Interviewer: The site includes a tryptophan on a helix, the largest side chain there. What protein does it belong to?

Designer: A transketolase C-terminal domain-containing protein from Bacillota, possibly just one domain of it. The binder is a nanobody. Every structure and change in binding here is computed from modelled interfaces, not measured.

Interviewer: Here is the target: FDPKADWQLFGEEQAPVVLVTYGRICSEVISAMELLQQQGISAAVIKLGRILPLPQQAVQAALKAQDVFFVEEGIKNGGIGQLFGQALLEQDYKGRYRIAAVDNRFIEQATVARATTLAGLDANGIADSCLRWLG

And the starting nanobody, numbered sequentially rather than by an antibody scheme: QVQLQESGGGLVQPGGSLRLSCAASGLTSPPAISSWYRQAPGKERELVATTRAADGSTQYADSVKGRFTISRDNAKNTVSLQMNSLKPEDTAVYYCNLLAEDGYDYAFYWGQGTQVTVSS

Computed backbone of the complex, before any changes:
């Protein structure tokens, strides 16, 4: 059963870099992971399938990372990255944490792909942000 | 560059009071979440108090409810912890944590910690 998994891991299980995401942007985040891997960075993606409540096993899987990068679409989604960060702290996470959340200010009736690119949330934009964060 | 400076720790007798302060510089907006944690020797770090900017809500560990009060001053970019009726069990290093924005993204920022010692 369970294609409705509360969460899913893509990539290396104990990767030092973990991207966390939910929703329709997940395909861009997975592609960003692949771009990072092409540059020699061991990275994984945690996809949240259920966000209320947060899956505790997903939080626990992220605890092993040195860097956790939460990617979410739009501030109007209520700051799930803020909740995930709080859950990490409650479990004594000591690594670095960053949230990339962009306001989706569409001027025209752009496609989802075009709007994602304009907001910097396509695979290249996400990978570039991670590289800047990692230093 | 975001930097946090904690102050107000020290030695105090049981029943006494201290006020911890956490001053932040380099922020582009008020922190989304401001928290105080503590870690006693040989123990895991625990959440003491938190406040959220969005609705002003606060949460406290059961062990400190009614004795500790978290507050923030967005004009000064500070968060404070008023600690009253202090007990020996409150002895710990207290850390400030902010989920805050540096102009690009939100991230965790931690202070270096300030020692609180409650002893006769």
């Amino acid at each position: 059963f369970d294609p409705k998994a509360d969460w899913q891991l893509f990539g290396e299980e104990q990767a030092p870099v973990v991207l966390v995401t939910y929703g329709r942007i997940c395909s861009e985040v997975i592609s960003a992971m692949e771009l990072l891997q092409q540059q020699g960075i061991s990275a994984a993606v945690i996809k949240l399938g259920r966000i209320l409540p947060l899956p505790q096993q997903a939080v626990q899987a992220a605890l092993k990372a040195q860097d956790v990068f939460f990617v979410e679409e739009g501030i109007k989604n209520g700051g799930i990255g803020q909740l995930f960060g709080q859950a990490l702290l409650e479990q004594d996470y000591k690594g670095r944490y960053r949230i990339a959340a962009v306001d989706n200010r569409f001027i025209e009736q752009a496609t989802v792909a075009r709007a994602t690119t304009l907001a910097g949330l396509d695979a290249n934009g996400i990978a570039d942000s991670c590289l800047r964060w990692l230093g | 560059q975001v930097q946090l400076q904690e102050s107000g720790g020290g030695l105090v007798q049981p029943g006494g009071s201290l006020r911890l302060s956490c001053a932040a510089s380099g922020l582009t907006s008020p922190p989304a979440i401001s928290s105080w944690y503590r870690q006693a020797p040989g123990k895991e770090r625990e959440l003491v108090a938190t406040t959220r900017a969005a609705d002003g809500s606060t949460q406290y560990a059961d062990s400190v409810k009614g004795r500790f009060t978290i507050s923030r001053d967005n004009a000064k970019n500070t968060v404070s912890l008023q600690m009253n009726s202090l007990k020996p069990e409150d002895t710990a290093v207290y850390y400030c944590n902010l989920l805050a924005e540096d102009g690009y993204d939100y991230a965790f920022y931690w202070g270096q910690g300030t020692q609180v010692t409650v002893s006769s």

Each trial is compared with the template, the best design so far. Does proline in place of Arg52, in CDR2, compromise binding?

Designer: No, it's a predicted improvement, and becomes the template. Arginine hydrogen-bonds to the target's Gln86, whereas proline packs against it. A compact ring that stiffens the loop may be worth more than a bond from a long, flexible side chain.

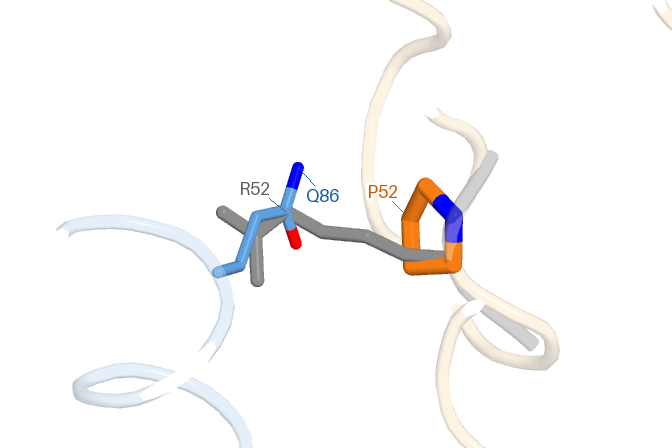
Proline in place of Arg52 beside Gln86, with the old side chain gray, the new one orange and target residues blue. Each close-up shows one of several predicted models, with close polar atoms joined by dashes; the discussion ignores those that don't recur across predictions.

Interviewer: What happens to binding with glutamine in place of Ser35, in CDR1?

Designer: Predicted binding decreases. Serine only grazes the target's Leu89, and glutamine packs against it, but a polar amide may be a poor partner for leucine.

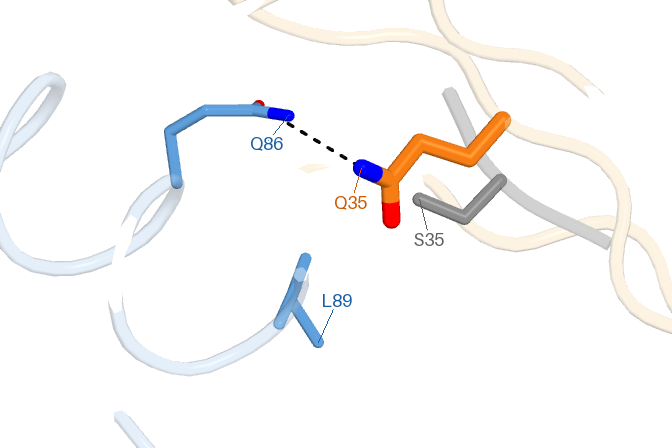
Glutamine in place of Ser35, with the target's Gln86 and Leu89.

Interviewer: Can you tell me whether valine in place of Ala107, in CDR3, damages the interface?

Designer: Yes, predicted binding suffers badly. Alanine nestles against the target's Arg98 and that tryptophan, Trp133. Valine yields no reliable pose, suggesting too little room for a branch.

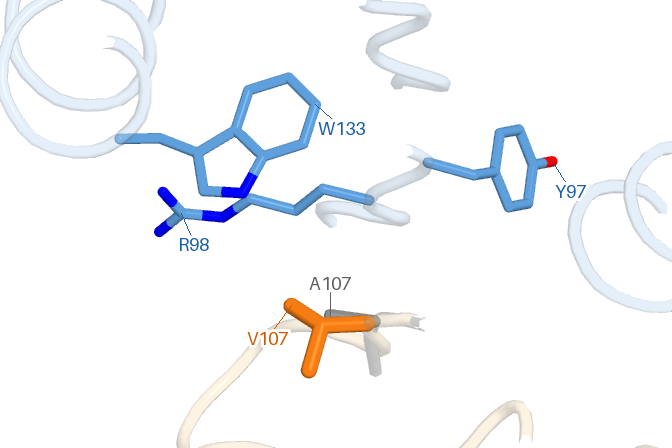
Valine in place of Ala107, with the target's Tyr97, Arg98 and Trp133.

Interviewer: Does arginine in place of Ala107 weaken binding?

Designer: Yes, severely in the prediction. The complex is too uncertain to read, but arginine would bring bulk and positive charge next to the target's Arg98.

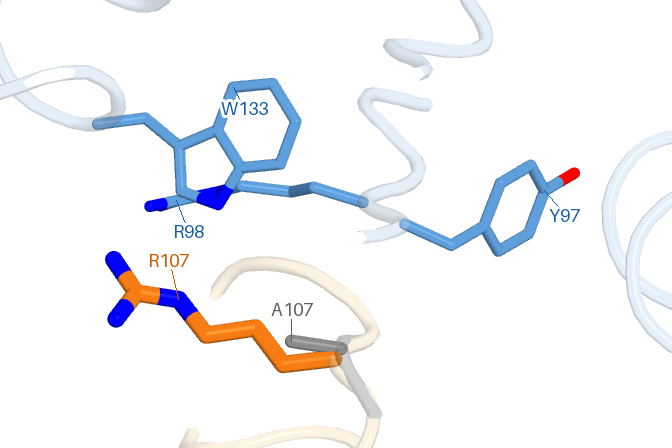
Arginine in place of Ala107, with the target's Tyr97, Arg98 and Trp133.

Interviewer: Suppose I put tyrosine in place of Leu99, also in CDR3. What happens?

Designer: Predicted binding falls sharply. Leucine rests on the target's Gln82 and Tyr97, between a helix and a strand. Tyrosine gives no dependable pose, perhaps because its rigid ring doesn't fit.

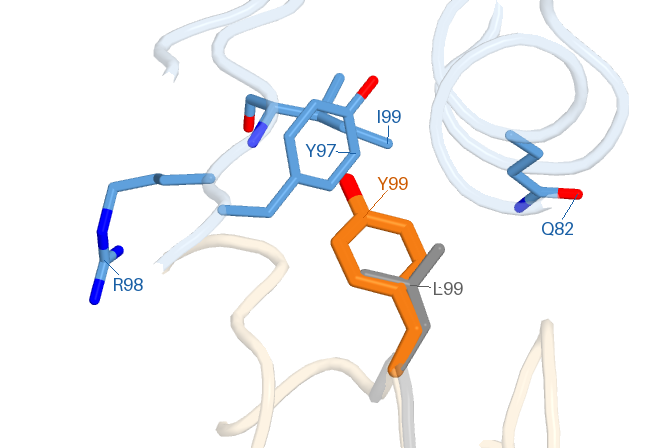
Tyrosine in place of Leu99, laid onto the earlier pose, with the target's Gln82, Tyr97 and Ile99.

Interviewer: Would tyrosine in place of Asp105, in CDR3, harm the interface?

Designer: Yes, binding is expected to suffer greatly. Aspartate forms salt bridges with the target's Lys76 and Arg98. Tyrosine instead packs on the target's Ile99, Ala100 and Trp133 and hydrogen-bonds to its Ser129, which apparently cannot make up for the lost charge pairing.

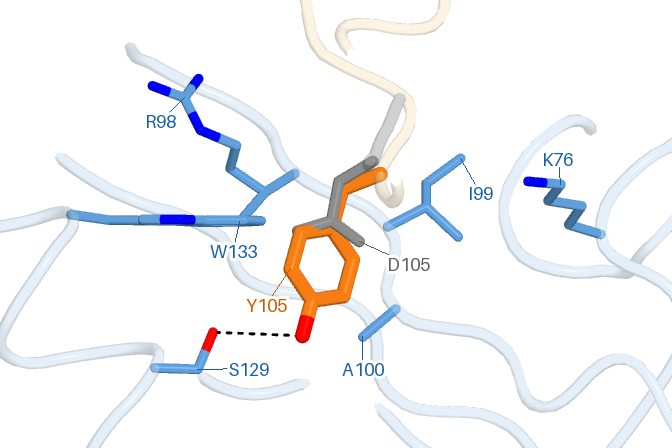
Tyrosine in place of Asp105, with the target's Lys76, Arg98, Ser129 and Trp133.

Interviewer: Does proline in place of Asp105 compromise binding?

Designer: Yes, heavily in the model, leaving no trustworthy pose. It also removes the charge, and may distort the backbone beside the binder's Tyr106, which pairs with a target strand.

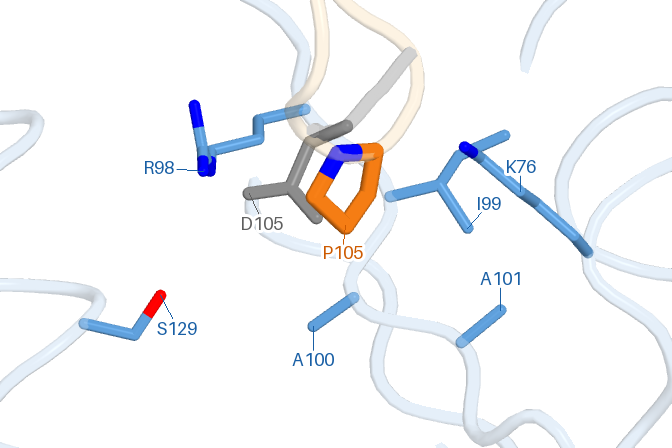
Proline in place of Asp105, with the target's Lys76, Arg98 and Ile99.

Interviewer: What does tryptophan in place of Tyr106 do?

Designer: Predicted binding drops. Both rings pack on the target's Lys76 and Ile99, and the backbone hydrogen bond to Ile99 persists, so the contacts don't explain the loss.

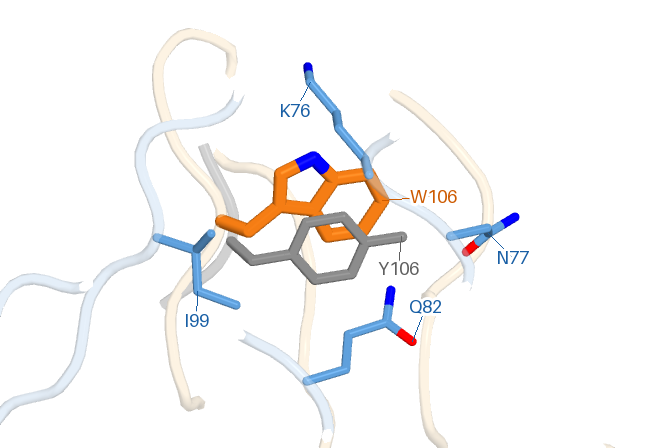
Tryptophan in place of Tyr106, with the target's Lys76 and Ile99.

Interviewer: Is the interface damaged by isoleucine in place of Ala32, in CDR1?

Designer: Yes, modelled binding suffers. Isoleucine keeps alanine's contact with the target's Gln82 and also reaches its Asn77. Those polar neighbours may offer little to a larger hydrophobic group.

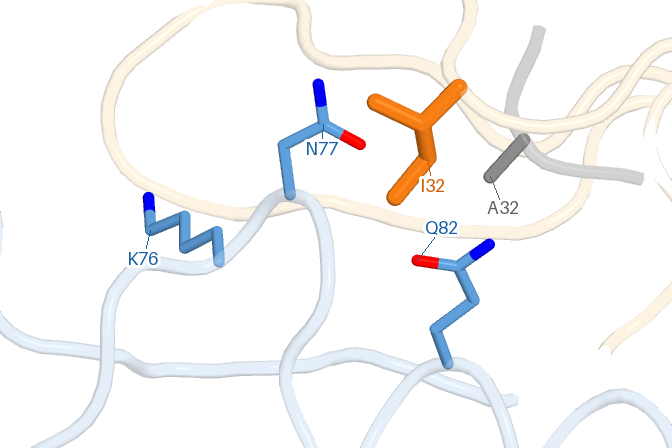
Isoleucine in place of Ala32, with the target's Asn77 and Gln82.

Interviewer: Does lysine in place of Ser35 set binding back?

Designer: Yes, a long way in the prediction, and no credible pose emerges. Like glutamine, lysine is a longer polar side chain near the target's Leu89, and burying its charge would probably cost even more.

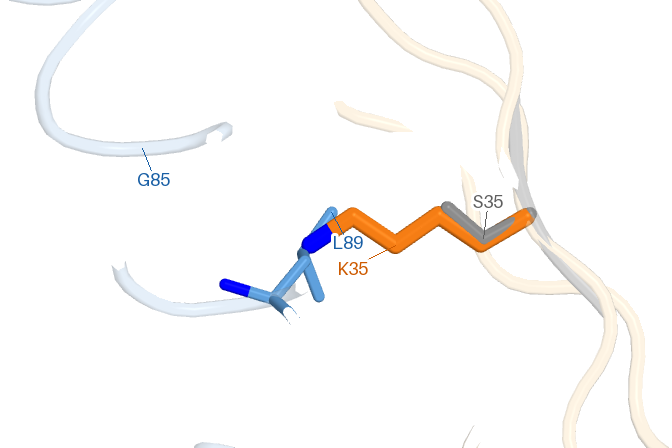
Lysine in place of Ser35, laid onto the earlier pose, with the target's Gly85 and Leu89.

Interviewer: How does binding respond to aspartate in place of Ser57, in CDR2?

Designer: It's predicted to decrease. Serine brushes the target's Gln86, while aspartate makes no lasting contact. The binder's Ala107 also loses its packing on the target's Arg98, hinting at a wider shift.

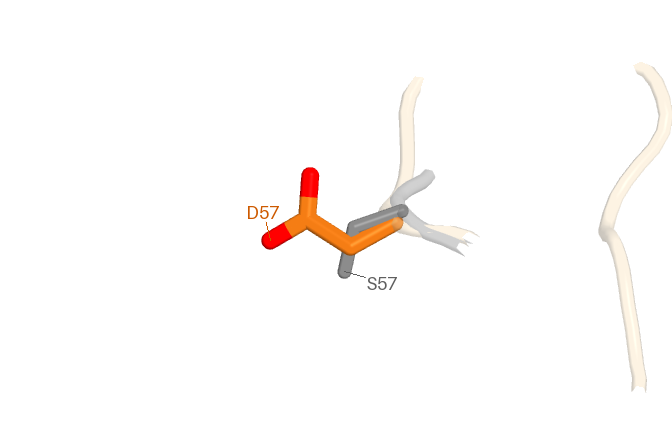
Aspartate in place of Ser57, with no target residue near enough to draw.

Interviewer: Would threonine in place of Pro52 hurt the interface?

Designer: Yes, predicted binding weakens, so proline stays. Threonine hydrogen-bonds to the target's Gln86, and the binder's Tyr37 gains a bond to the backbone of the target's Leu89. As with arginine, proline's shape seems to outweigh hydrogen bonding.

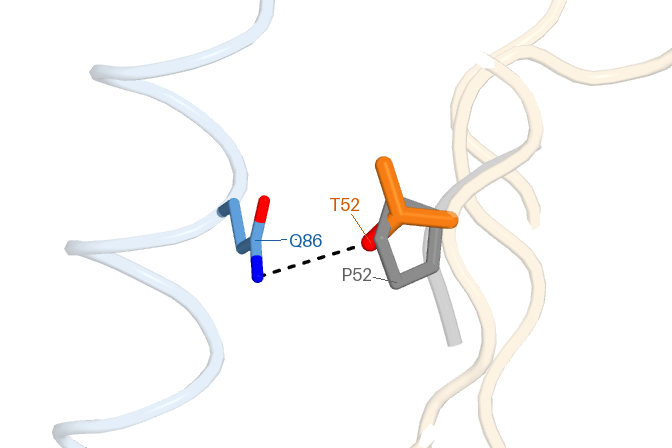
Threonine in place of Pro52, with the target's Gln86.

Interviewer: Does methionine in place of Ala107 compromise binding?

Designer: Yes, the predicted loss is large, and the pose unreliable. Branched, charged and flexible replacements all fare badly against the target's Arg98 and Trp133, which points to size as the problem.

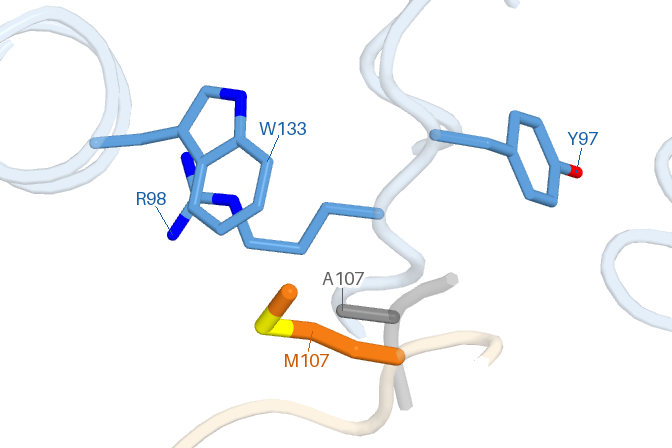
Methionine in place of Ala107, with the target's Tyr97, Arg98 and Trp133.

Interviewer: And if I introduce methionine in place of Phe108, in CDR3?

Designer: Predicted binding plunges. Phenylalanine lies against the target's Gly85, Leu89, Tyr93 and Tyr97, and shares a backbone hydrogen bond with that Tyr97. Methionine gives no convincing pose, perhaps because a thin chain cannot fill the ring's space.

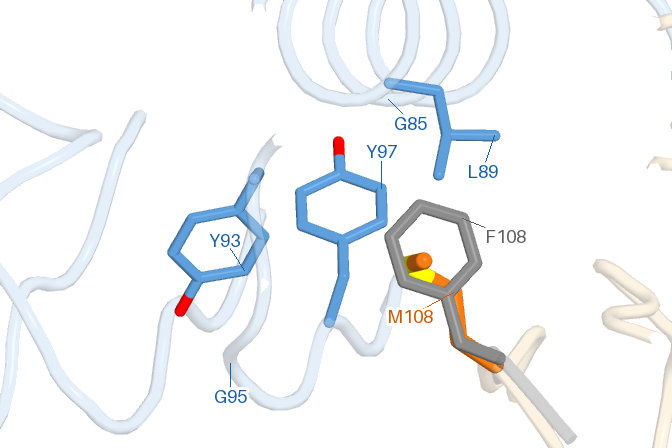
Methionine in place of Phe108, with the target's Gly85, Leu89, Tyr93 and Tyr97.

Interviewer: Can you say whether phenylalanine in place of the binder's Asn97, in CDR3, damages the interface?

Designer: No, it's predicted to benefit binding, and joins Pro52 in the template. Asparagine hardly reaches the target's Leu89, while phenylalanine packs against it, though the binder's Tyr37 loses that contact. The ring probably covers the leucine better than an amide can.

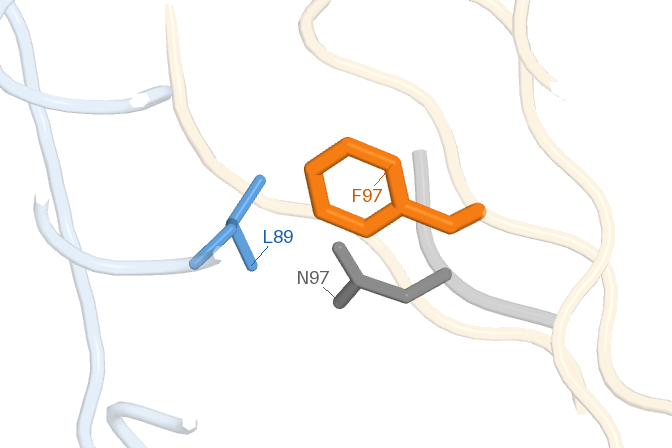
Phenylalanine in place of Asn97, with the target's Leu89.

Interviewer: Does leucine in place of Phe97 weaken binding?

Designer: Yes, according to the prediction, so phenylalanine stays. Both pack on the target's Leu89, but the broader, flatter ring may do it more fully.

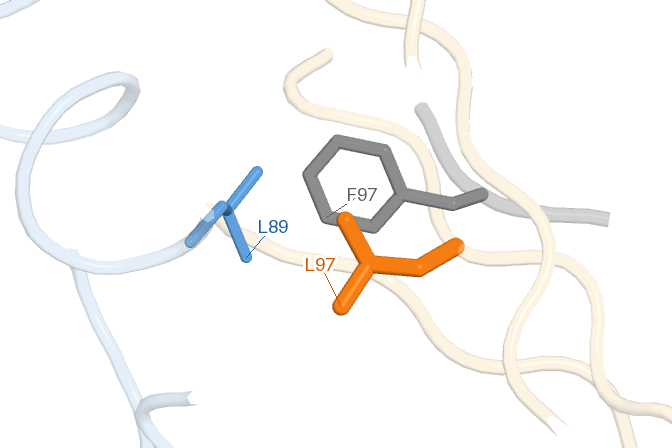
Leucine in place of Phe97, with the target's Leu89.

Interviewer: What happens with leucine in place of Phe108?

Designer: Predicted binding falls steeply, and the pose is uncertain. As with methionine, being hydrophobic seems insufficient. The surface formed by the target's Gly85, Leu89 and Tyr97 appears to need the ring.

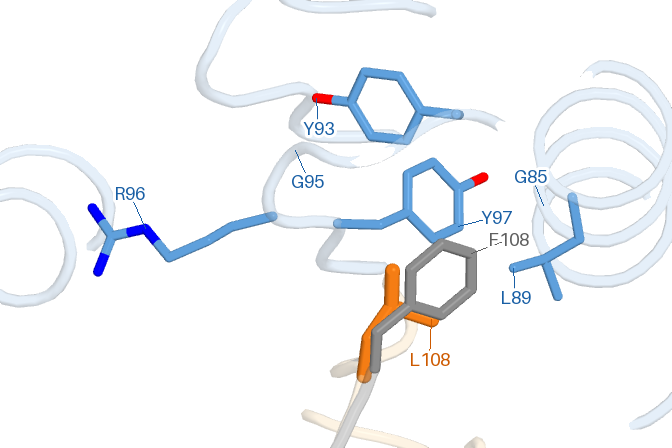
Leucine in place of Phe108, laid onto the earlier pose, with the target's Gly85, Leu89 and Tyr97.

Interviewer: Would arginine in place of Glu101, in CDR3, harm the interface?

Designer: No, binding is expected to benefit, and the mutation enters the template. Neither side chain holds a steady target contact, so the effect is probably indirect. The binder's Ala32 takes over from its Ile33 against the target's Gln82, while its Ala54 gains packing on the target's Leu83 and a backbone hydrogen bond to Gln86.

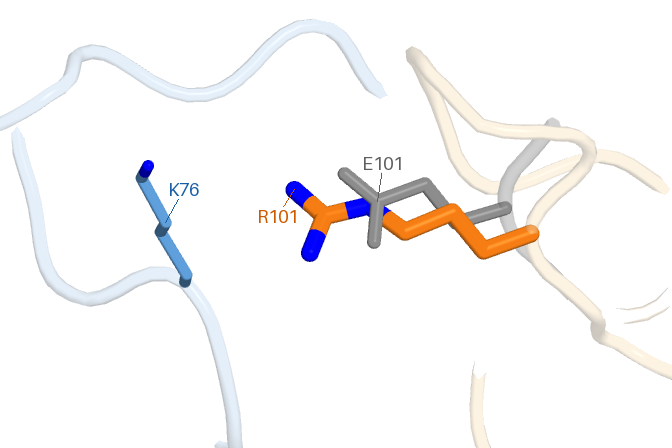
Arginine in place of Glu101, with the target's Lys76.

Interviewer: Which design comes out best overall?

Designer: The one carrying Pro52, Phe97 and Arg101. It is predicted to bind far better than the start, with a confidently modelled interface. Its sequence is: QVQLQESGGGLVQPGGSLRLSCAASGLTSPPAISSWYRQAPGKERELVATTPAADGSTQYADSVKGRFTISRDNAKNTVSLQMNSLKPEDTAVYYCFLLARDGYDYAFYWGQGTQVTVSS

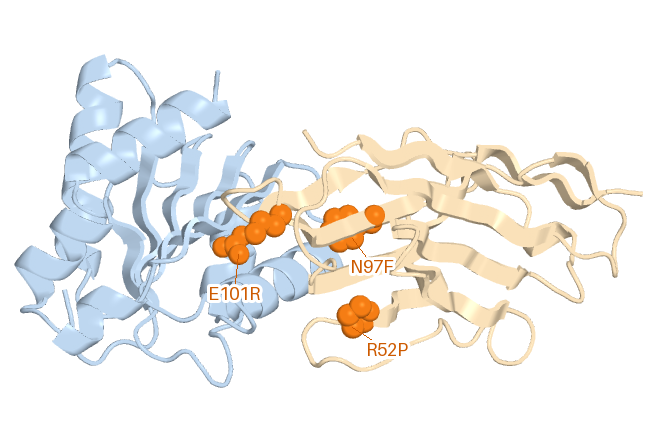
The final complex, with the target pale blue, the binder pale orange and the mutated side chains as orange spheres.

Interviewer: So what does this target want from a binder?

Designer: The predictions favor a CDR3 that pairs with the target's strand, through backbone bonds from the binder's Tyr106 and Phe108 to the target's Ile99 and Tyr97. They favor phenylalanine at binder positions 97 and 108 over the target's Leu89, leucine at 99, and tiny alanine at 107 against the target's Trp133.

Charges pair up around this core. The binder's Asp102 and Asp105 meet the target's Arg98, and its framework Arg45 meets the target's Asp92. Proline at binder position 52 and arginine at 101 seem to help indirectly, since neither is a steady contact in the final complex.

The predictions argue against enlarging binder positions 32, 35, 99, 106 or 107, putting aspartate at 57, removing the charge at 105, or trading either phenylalanine for an aliphatic side chain. An added contact is not enough on its own, as several designs gain one and still lose predicted binding.